Client: How does a small protein grip a site that mixes an exposed glycine- and proline-rich loop with tyrosines and positively charged side chains? The target is a PadR N-terminal domain-containing transcription regulator from Bacillota.

The target sequence is: MNIQFKKGVLDLCVLALTAREDRYGYELAVAISSKFEVAVGSVYPLLNRLTLEGYFSTYLRESREGPPRKYYKLTALGQNHLEELILEWRSFTVSVDQLIKEGVEG

The starting minibinder, of 93 residues, is: EPLEASLVFNSKKKEVIVDTNLDGITINVFRYVDGKWYKTTVDGSSAEVTFDEDPIEIVVFIYKAGSNIILGYIDFVPDPDKETSEYDFDYYN

The two are predicted to dock like this:
Amino acid sequence: MNIQFKKGVLDLCVLALTAREDRYGYELAVAISSKFEVAVGSVYPLLNRLTLEGYFSTYLRESREGPPRKYYKLTALGQNHLEELILEWRSFTVSVDQLIKEGVEG
Amino acid sequence: EPLEASLVFNSKKKEVIVDTNLDGITINVFRYVDGKWYKTTVDGSSAEVTFDEDPIEIVVFIYKAGSNIILGYIDFVPDPDKETSEYDFDYYN
């Protein structure tokens, strides 16, 4: 899927992926890259920015078979921002669908 | 003195170079290759780690030697289309 459709859609996606479960950076990066035409490595600056903006807190956690991992936890501010982004997305998709119908179905 | 570190990945030389401003640290370079993690540990201010196959993911920890005090962390996915890539650490100073 081409990322150019809507600015900030990746913010929405990474915040949403952490809403029910803390996740580590590589896990988030792969999930995003599996759905969009973005390099896995390009997701890490996004995660850092959202953390600096206060939407994530982070912590390191040991793993059984590999390095310790940096986990991203959605903050209260992050949850509020996620809710705003979801509403904006739903409004956006409704508007797009309406215009497609107007153009195609006439 | 706060840690300052840099990481350079070179896809053609198949190497990772970590340089820091500190002594008395340990640099752990983890590489994920063919479903398995490999670890290289270097005691010193810099590390040069070579590999035969491109790792899917690389994680580097820098900590104060002889302790569990973490000073720096980075994880990334190497870009095979670039000859060199530079990466910045998270600091825990």

Consultant: It has to cover nonpolar surface while compensating any polar group it shields from water. All structures and outcomes here are computed predictions, untested by experiment. Each candidate is made from, and compared with, the best design so far, the incumbent.

Client: What do W37->F and Y92->L do to the binder?

Consultant: Predicted affinity decreases sharply. W37, on strand 4, covers target G66 and P67, and loop residue Y92 meets target L60. The smaller replacements may cover too little, but the modelled complex is uncertain and neither change is isolated.

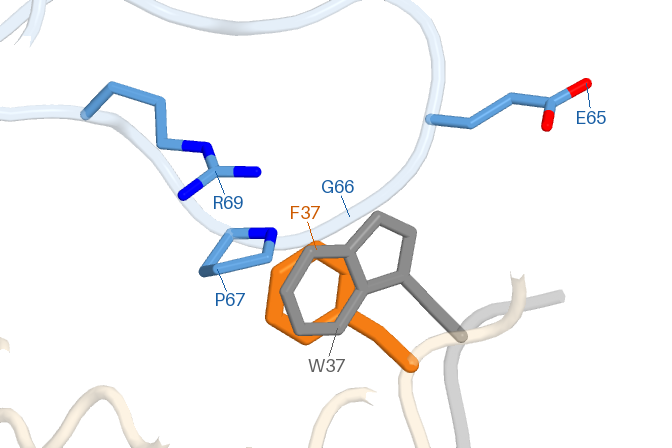
W37->F, with the old side chain gray, the new one orange, and target E65, G66, P67 and R69 blue. Only one of the repeated predictions is pictured each time, with dashes for its possible hydrogen bonds; the text counts only contacts that most of the models share.

Client: And V59->E with D75->K?

Consultant: There is a large decrease in predicted affinity, with no reliable placement. V59, on strand 6, rests on target P67, while D75, on strand 7, grazes target Y26 and Y44. Burying a carboxylate against proline could be costly, as could the charge reversal.

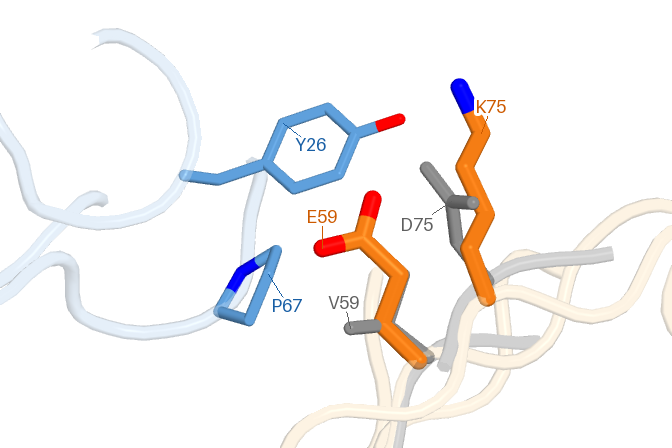
V59->E and D75->K with target Y26 and P67, the old binder overlaid on the new pose.

Client: What about E57->S and F61->W, both on strand 6?

Consultant: Predicted affinity decreases greatly, and the docking becomes doubtful. E57 lies against target Y26 and forms a salt bridge with target R69, which serine cannot do. F61 contacts target P68, where tryptophan may be too bulky.

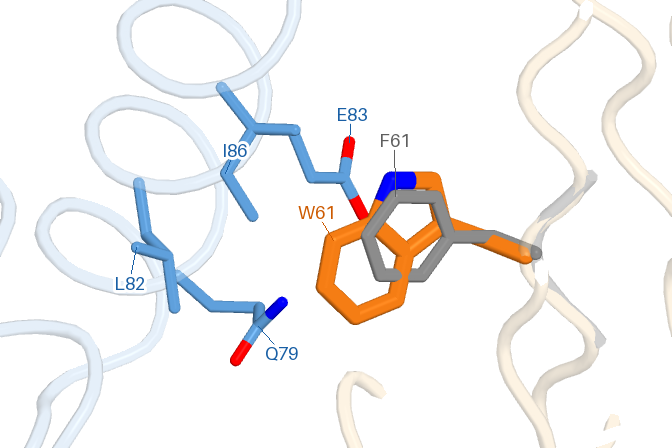
F61->W with target Q79, L82, E83 and I86, the old binder overlaid on the new pose.

Client: How do F30->Q and I70->M fare?

Consultant: They decrease predicted affinity steeply. F30, on strand 3, sits against target P67, and loop residue I70 against target L60. A polar amide and a more flexible chain may suit these nonpolar patches less well, though their new contacts are unclear.

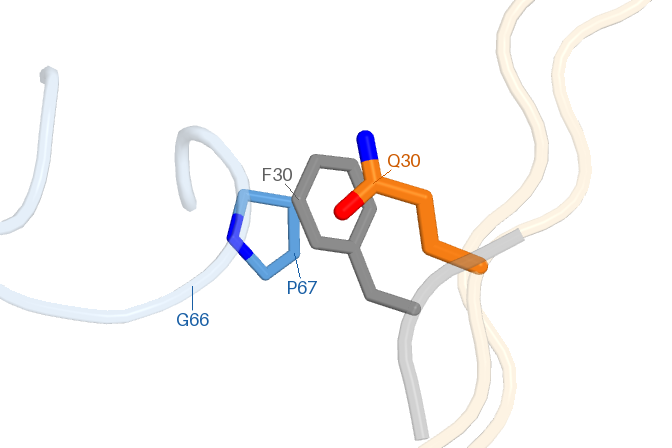
F30->Q with target G66 and P67.

Client: Suppose F30->E comes with V77->Y?

Consultant: Predicted affinity decreases, and the binder's position is unsettled. Glutamate replaces the ring on target P67 with a charge. Loop residue V77 fits against target helix residues Y26 and V40, where tyrosine may lack room.

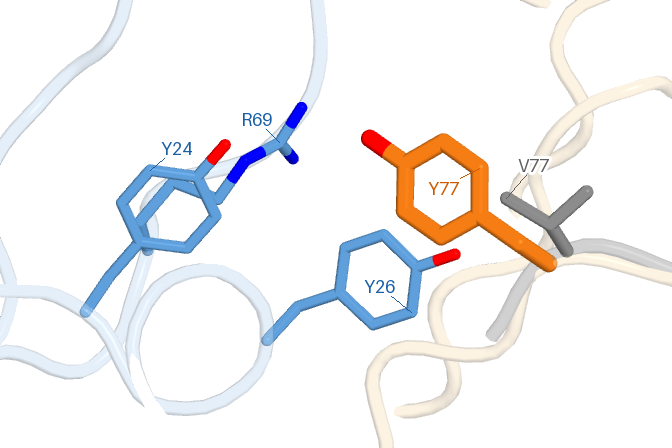
V77->Y with target Y24, Y26 and R69, the old binder overlaid on the new pose.

Client: What about F30->W with I74->A?

Consultant: Predicted affinity increases, and this candidate becomes the incumbent. W30 keeps target P67 and extends over G66, where the absence of a side chain lets a broad ring approach the backbone. Position 74, on strand 7, has no lasting target contact either way. Tryptophan is thus the likelier contributor, but the changes are not separated.

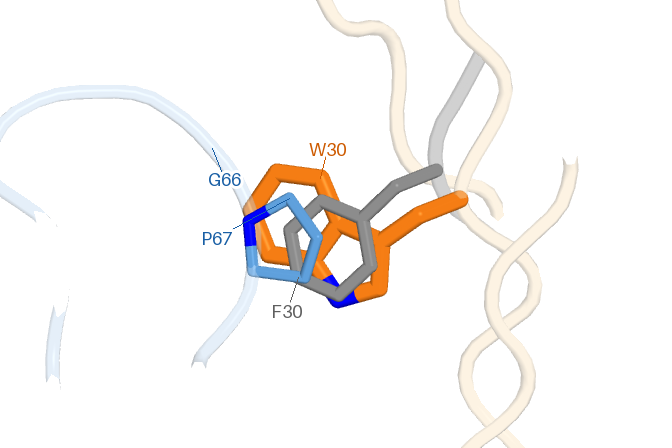
F30->W with target G66 and P67.

Client: From there, what do Y73->F and Y92->F do?

Consultant: Predicted affinity decreases sharply, leaving no trustworthy arrangement. Both tyrosines touch target L60. Y73, on strand 7, also lies along target K70 and hydrogen bonds to its backbone. Phenylalanine keeps the ring, so the result suggests that at least one hydroxyl matters.

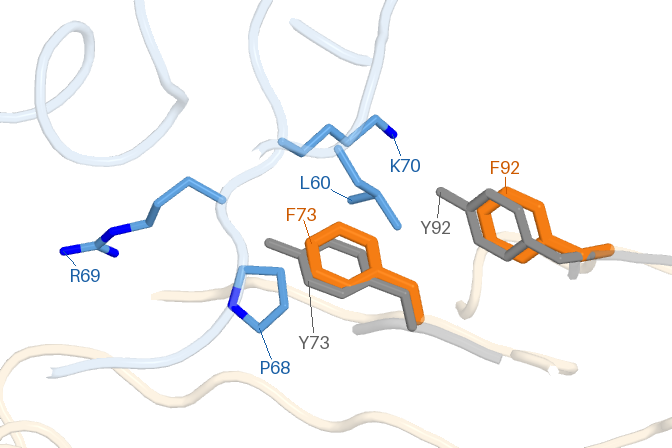
Y73->F and Y92->F with target L60, P68, R69 and K70.

Client: And I56->A alone?

Consultant: Predicted affinity is essentially unchanged, so the incumbent keeps I56. This strand 6 residue leans on target Y26, which alanine only brushes. That contact appears to contribute little.

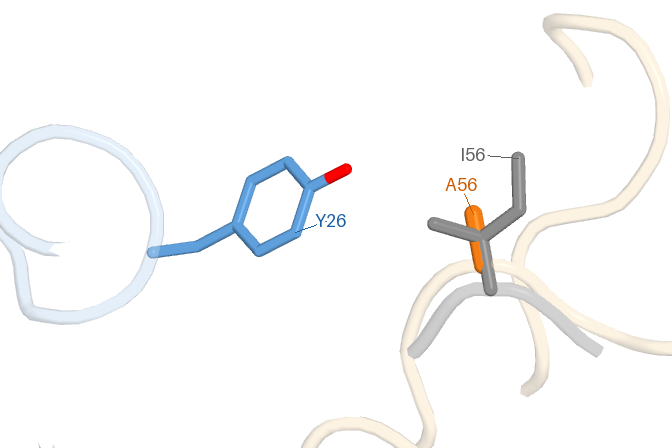
I56->A with target Y26.

Client: How about E57->A with Y73->W?

Consultant: The pair greatly decreases predicted affinity, and the binding mode is unresolved. Alanine cannot form the salt bridge to target R69, and tryptophan lacks the hydroxyl that probably bonds to the backbone of target K70. Either loss could matter.

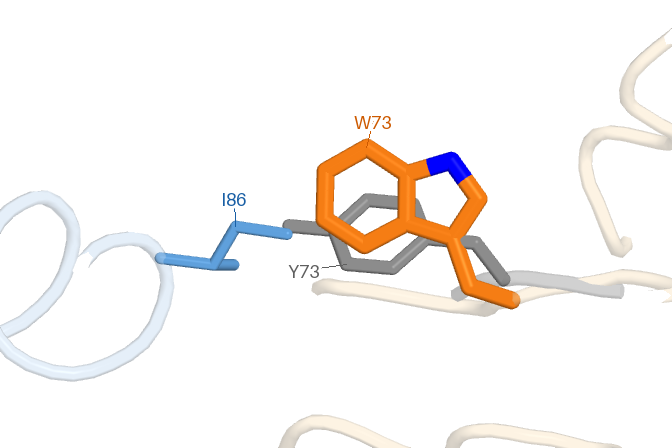
Y73->W with target I86, the old binder overlaid on the new pose.

Client: What does D75->H do by itself?

Consultant: Predicted affinity decreases steeply. In the incumbent, D75 sits against Y44 on a target helix; with histidine, the binder cannot be placed reliably. Aspartate's compact shape or negative charge may be needed.

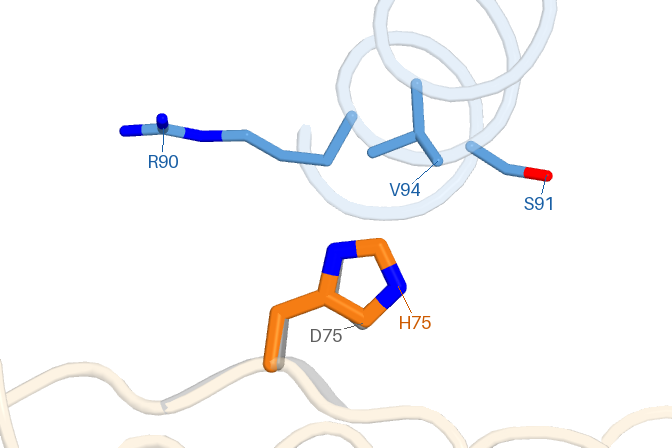
D75->H with target R90, S91 and V94, the old binder overlaid on the new pose.

Client: And Y73->W by itself?

Consultant: A large decrease in predicted affinity follows, even with E57 intact. The new geometry is uncertain, but the larger ring probably cannot reproduce tyrosine's fit against target L60 and K70 together with its backbone hydrogen bond.

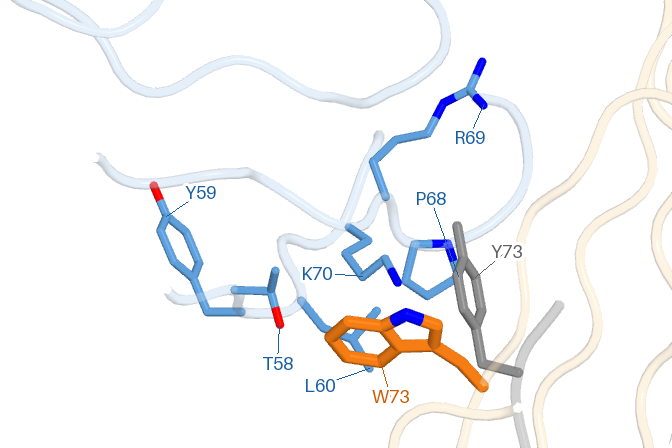
Y73->W with target L60, P68, R69 and K70.

Client: What happens with Y73->I and Y92->W?

Consultant: Predicted affinity again decreases greatly, without a dependable complex. Isoleucine offers target L60 a nonpolar surface, but its side chain cannot hydrogen bond to target K70. The separate effect of enlarging position 92 is unknown.

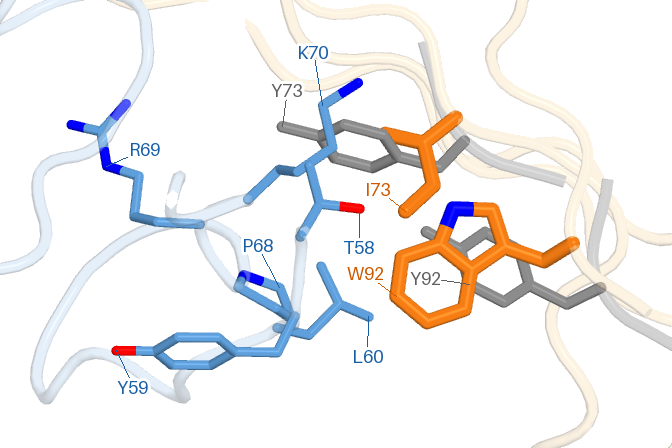
Y73->I and Y92->W with target L60, P68, R69 and K70.

Client: What about D75->E with V77->F?

Consultant: They decrease predicted affinity sharply and leave the placement in doubt. In the incumbent, V77 nestles among target Y26, V40, G41 and Y44, and D75 also meets that Y44. The charge is preserved but both side chains grow, which suggests crowding.

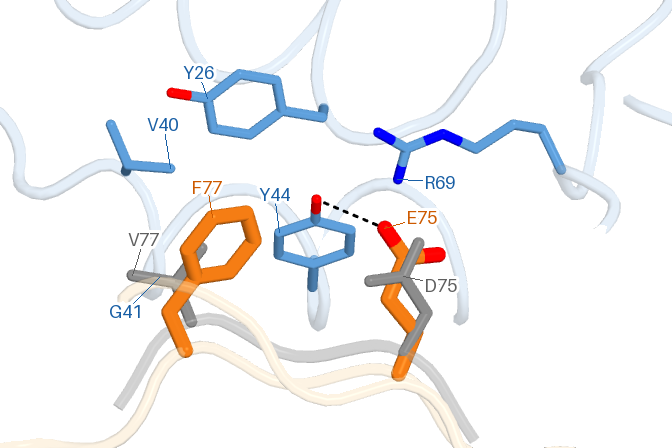
D75->E and V77->F with target Y26, V40, G41, Y44 and R69.

Client: And Y32->R, on strand 3?

Consultant: This change increases predicted affinity and joins the incumbent. Y32 has no persistent target contact, whereas arginine reaches target Y26, lying against it and forming a hydrogen bond. That may outweigh the cost of approaching the like charge of target R69.

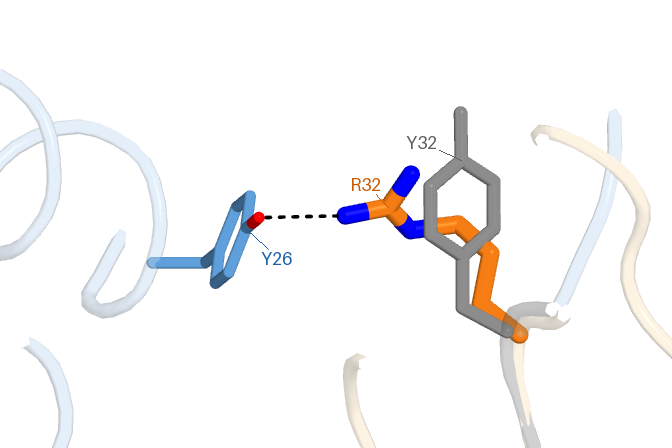
Y32->R with target Y26.

Client: How does D75->A fare?

Consultant: Predicted affinity decreases greatly, and no clear docking emerges. Alanine trims the side chain that meets target Y44. Since shrinking it also hurts, crowding alone cannot explain this position, and the carboxylate itself probably matters.

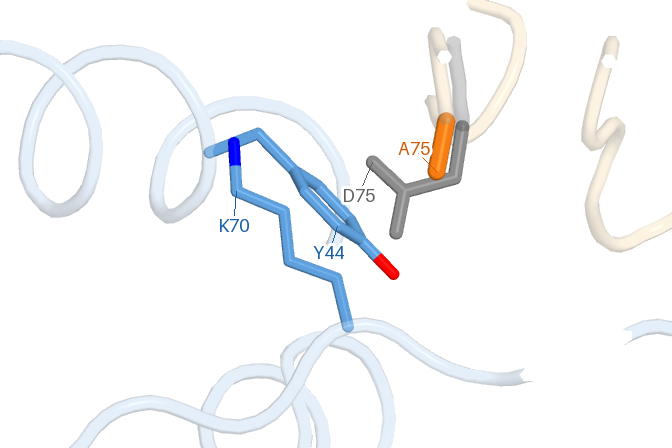
D75->A with target Y44 and K70.

Client: What do Y73->R and Y92->R do?

Consultant: They bring a steep decrease in predicted affinity and an unreliable pose. Y92 only skims target L60 in this incumbent, while Y73 retains its packing and its bond to target K70. Losing that tyrosine could be responsible, as could adding positive charge near the lysine.

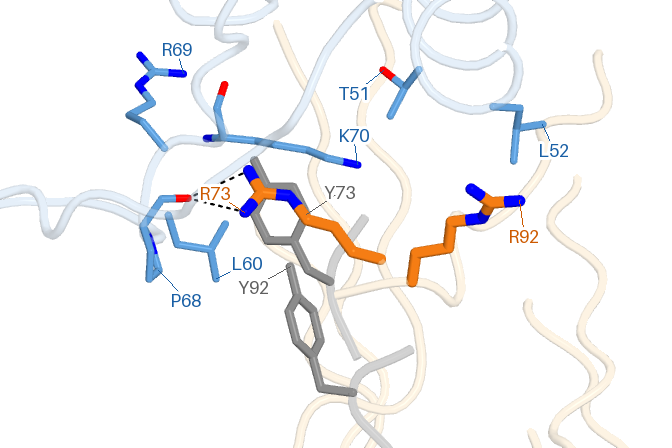
Y73->R and Y92->R with target L60, P68, R69 and K70.

Client: Suppose F61->N comes with D90->S?

Consultant: Predicted affinity holds about level, and neither change is kept. F61 rests on target P68, whereas asparagine just grazes P67 and P68. In a binder loop, D90's salt bridge to target K70 becomes a serine hydrogen bond. Binder I70 gains contact with target L60, and Y73 gains packing and a backbone hydrogen bond at target P68, while R32 loses its bond to target Y26. The gains and losses may cancel.

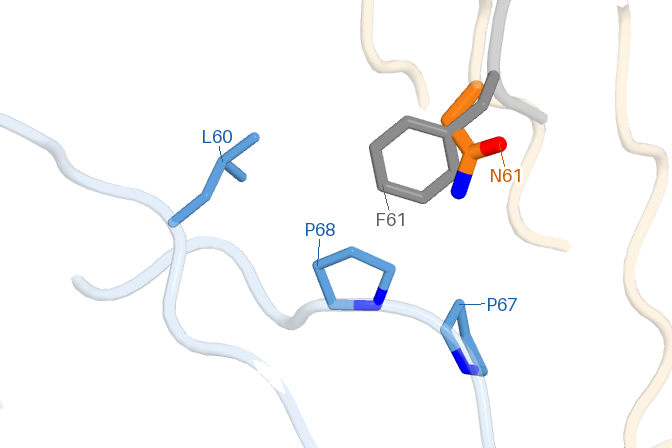
F61->N with target L60, P67 and P68.

Client: And N28->E with F61->V?

Consultant: Predicted affinity increases, so both pass into the incumbent. Valine preserves the contact with target P68. Binder I70 now reaches target L60 and P68, and Y73 bonds to that proline's backbone, although R32 leaves target Y26. A smaller nonpolar residue may let its neighbours settle closer. Position 28, on strand 3, makes no steady contact before or after, but glutamate could help through longer-range attraction, so the credit cannot be assigned.

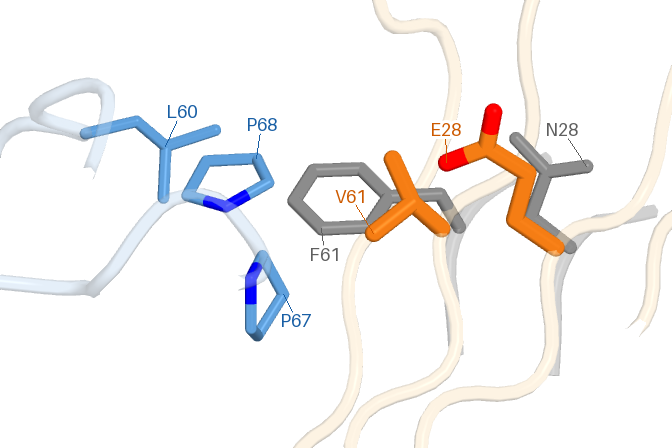
N28->E and F61->V with target L60, P67 and P68.

Client: What about I56->L with D75->L?

Consultant: Predicted affinity decreases sharply. L75 still meets target Y44, while position 56 loses its faint touch on target Y26. Binder R32 regains that tyrosine and moves away from target R69, but R69 loses both its salt bridge with binder E57 and its packing with W37. Simply covering target Y44 seems insufficient.

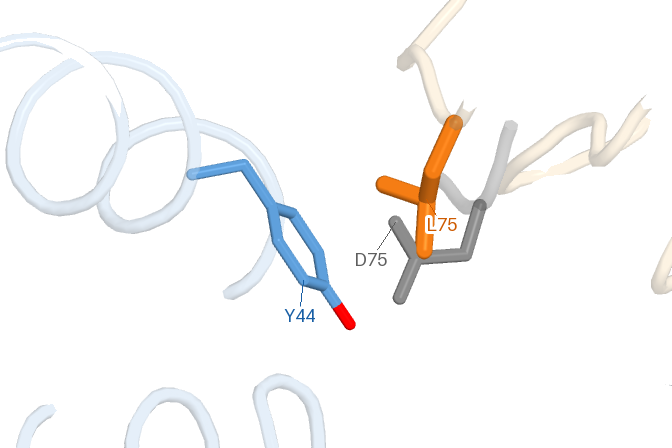
D75->L with target Y44.

Client: Which design is best overall?

Consultant: The incumbent carrying N28->E, F30->W, Y32->R, F61->V and I74->A. Its predicted affinity is far above that of the start, and its interface is modelled with confidence.

Its sequence is: EPLEASLVFNSKKKEVIVDTNLDGITIEVWRRVDGKWYKTTVDGSSAEVTFDEDPIEIVVVIYKAGSNIILGYADFVPDPDKETSEYDFDYYN

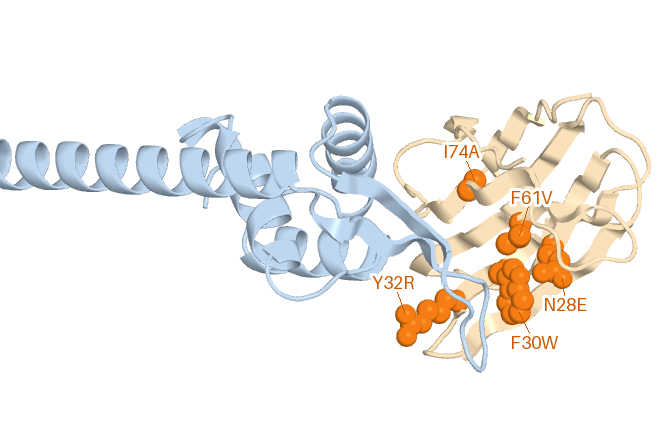
The whole final complex, with the target pale blue, the binder pale orange, and side chains that differ from the start as orange spheres.

Client: So what does this target want from a binder?

Consultant: The predictions favor broad aromatic rings over the target's G66 and P67, supplied by binder W30 and W37, with smaller nonpolar side chains alongside: V59 on target P67, V61 on P68, and I70 on L60 and P68. They favor tyrosine at binder position 73, which combines packing with hydrogen bonds to the target backbone at P68 and K70. Against the target helices, they favor a short aspartate at 75 and a compact valine at 77. Binder E57 and D90 pair with target R69 and K70, though D90 appears more replaceable. Arginine is favored at 32, although its contact with target Y26 does not persist.

The clearest things to avoid are replacing binder D75 or Y73, since every such candidate has much lower predicted affinity. Polar residues at 30 or 59, bulky rings at 77 and removal of the acid at 57 also look unfavorable, but that evidence comes only from paired changes.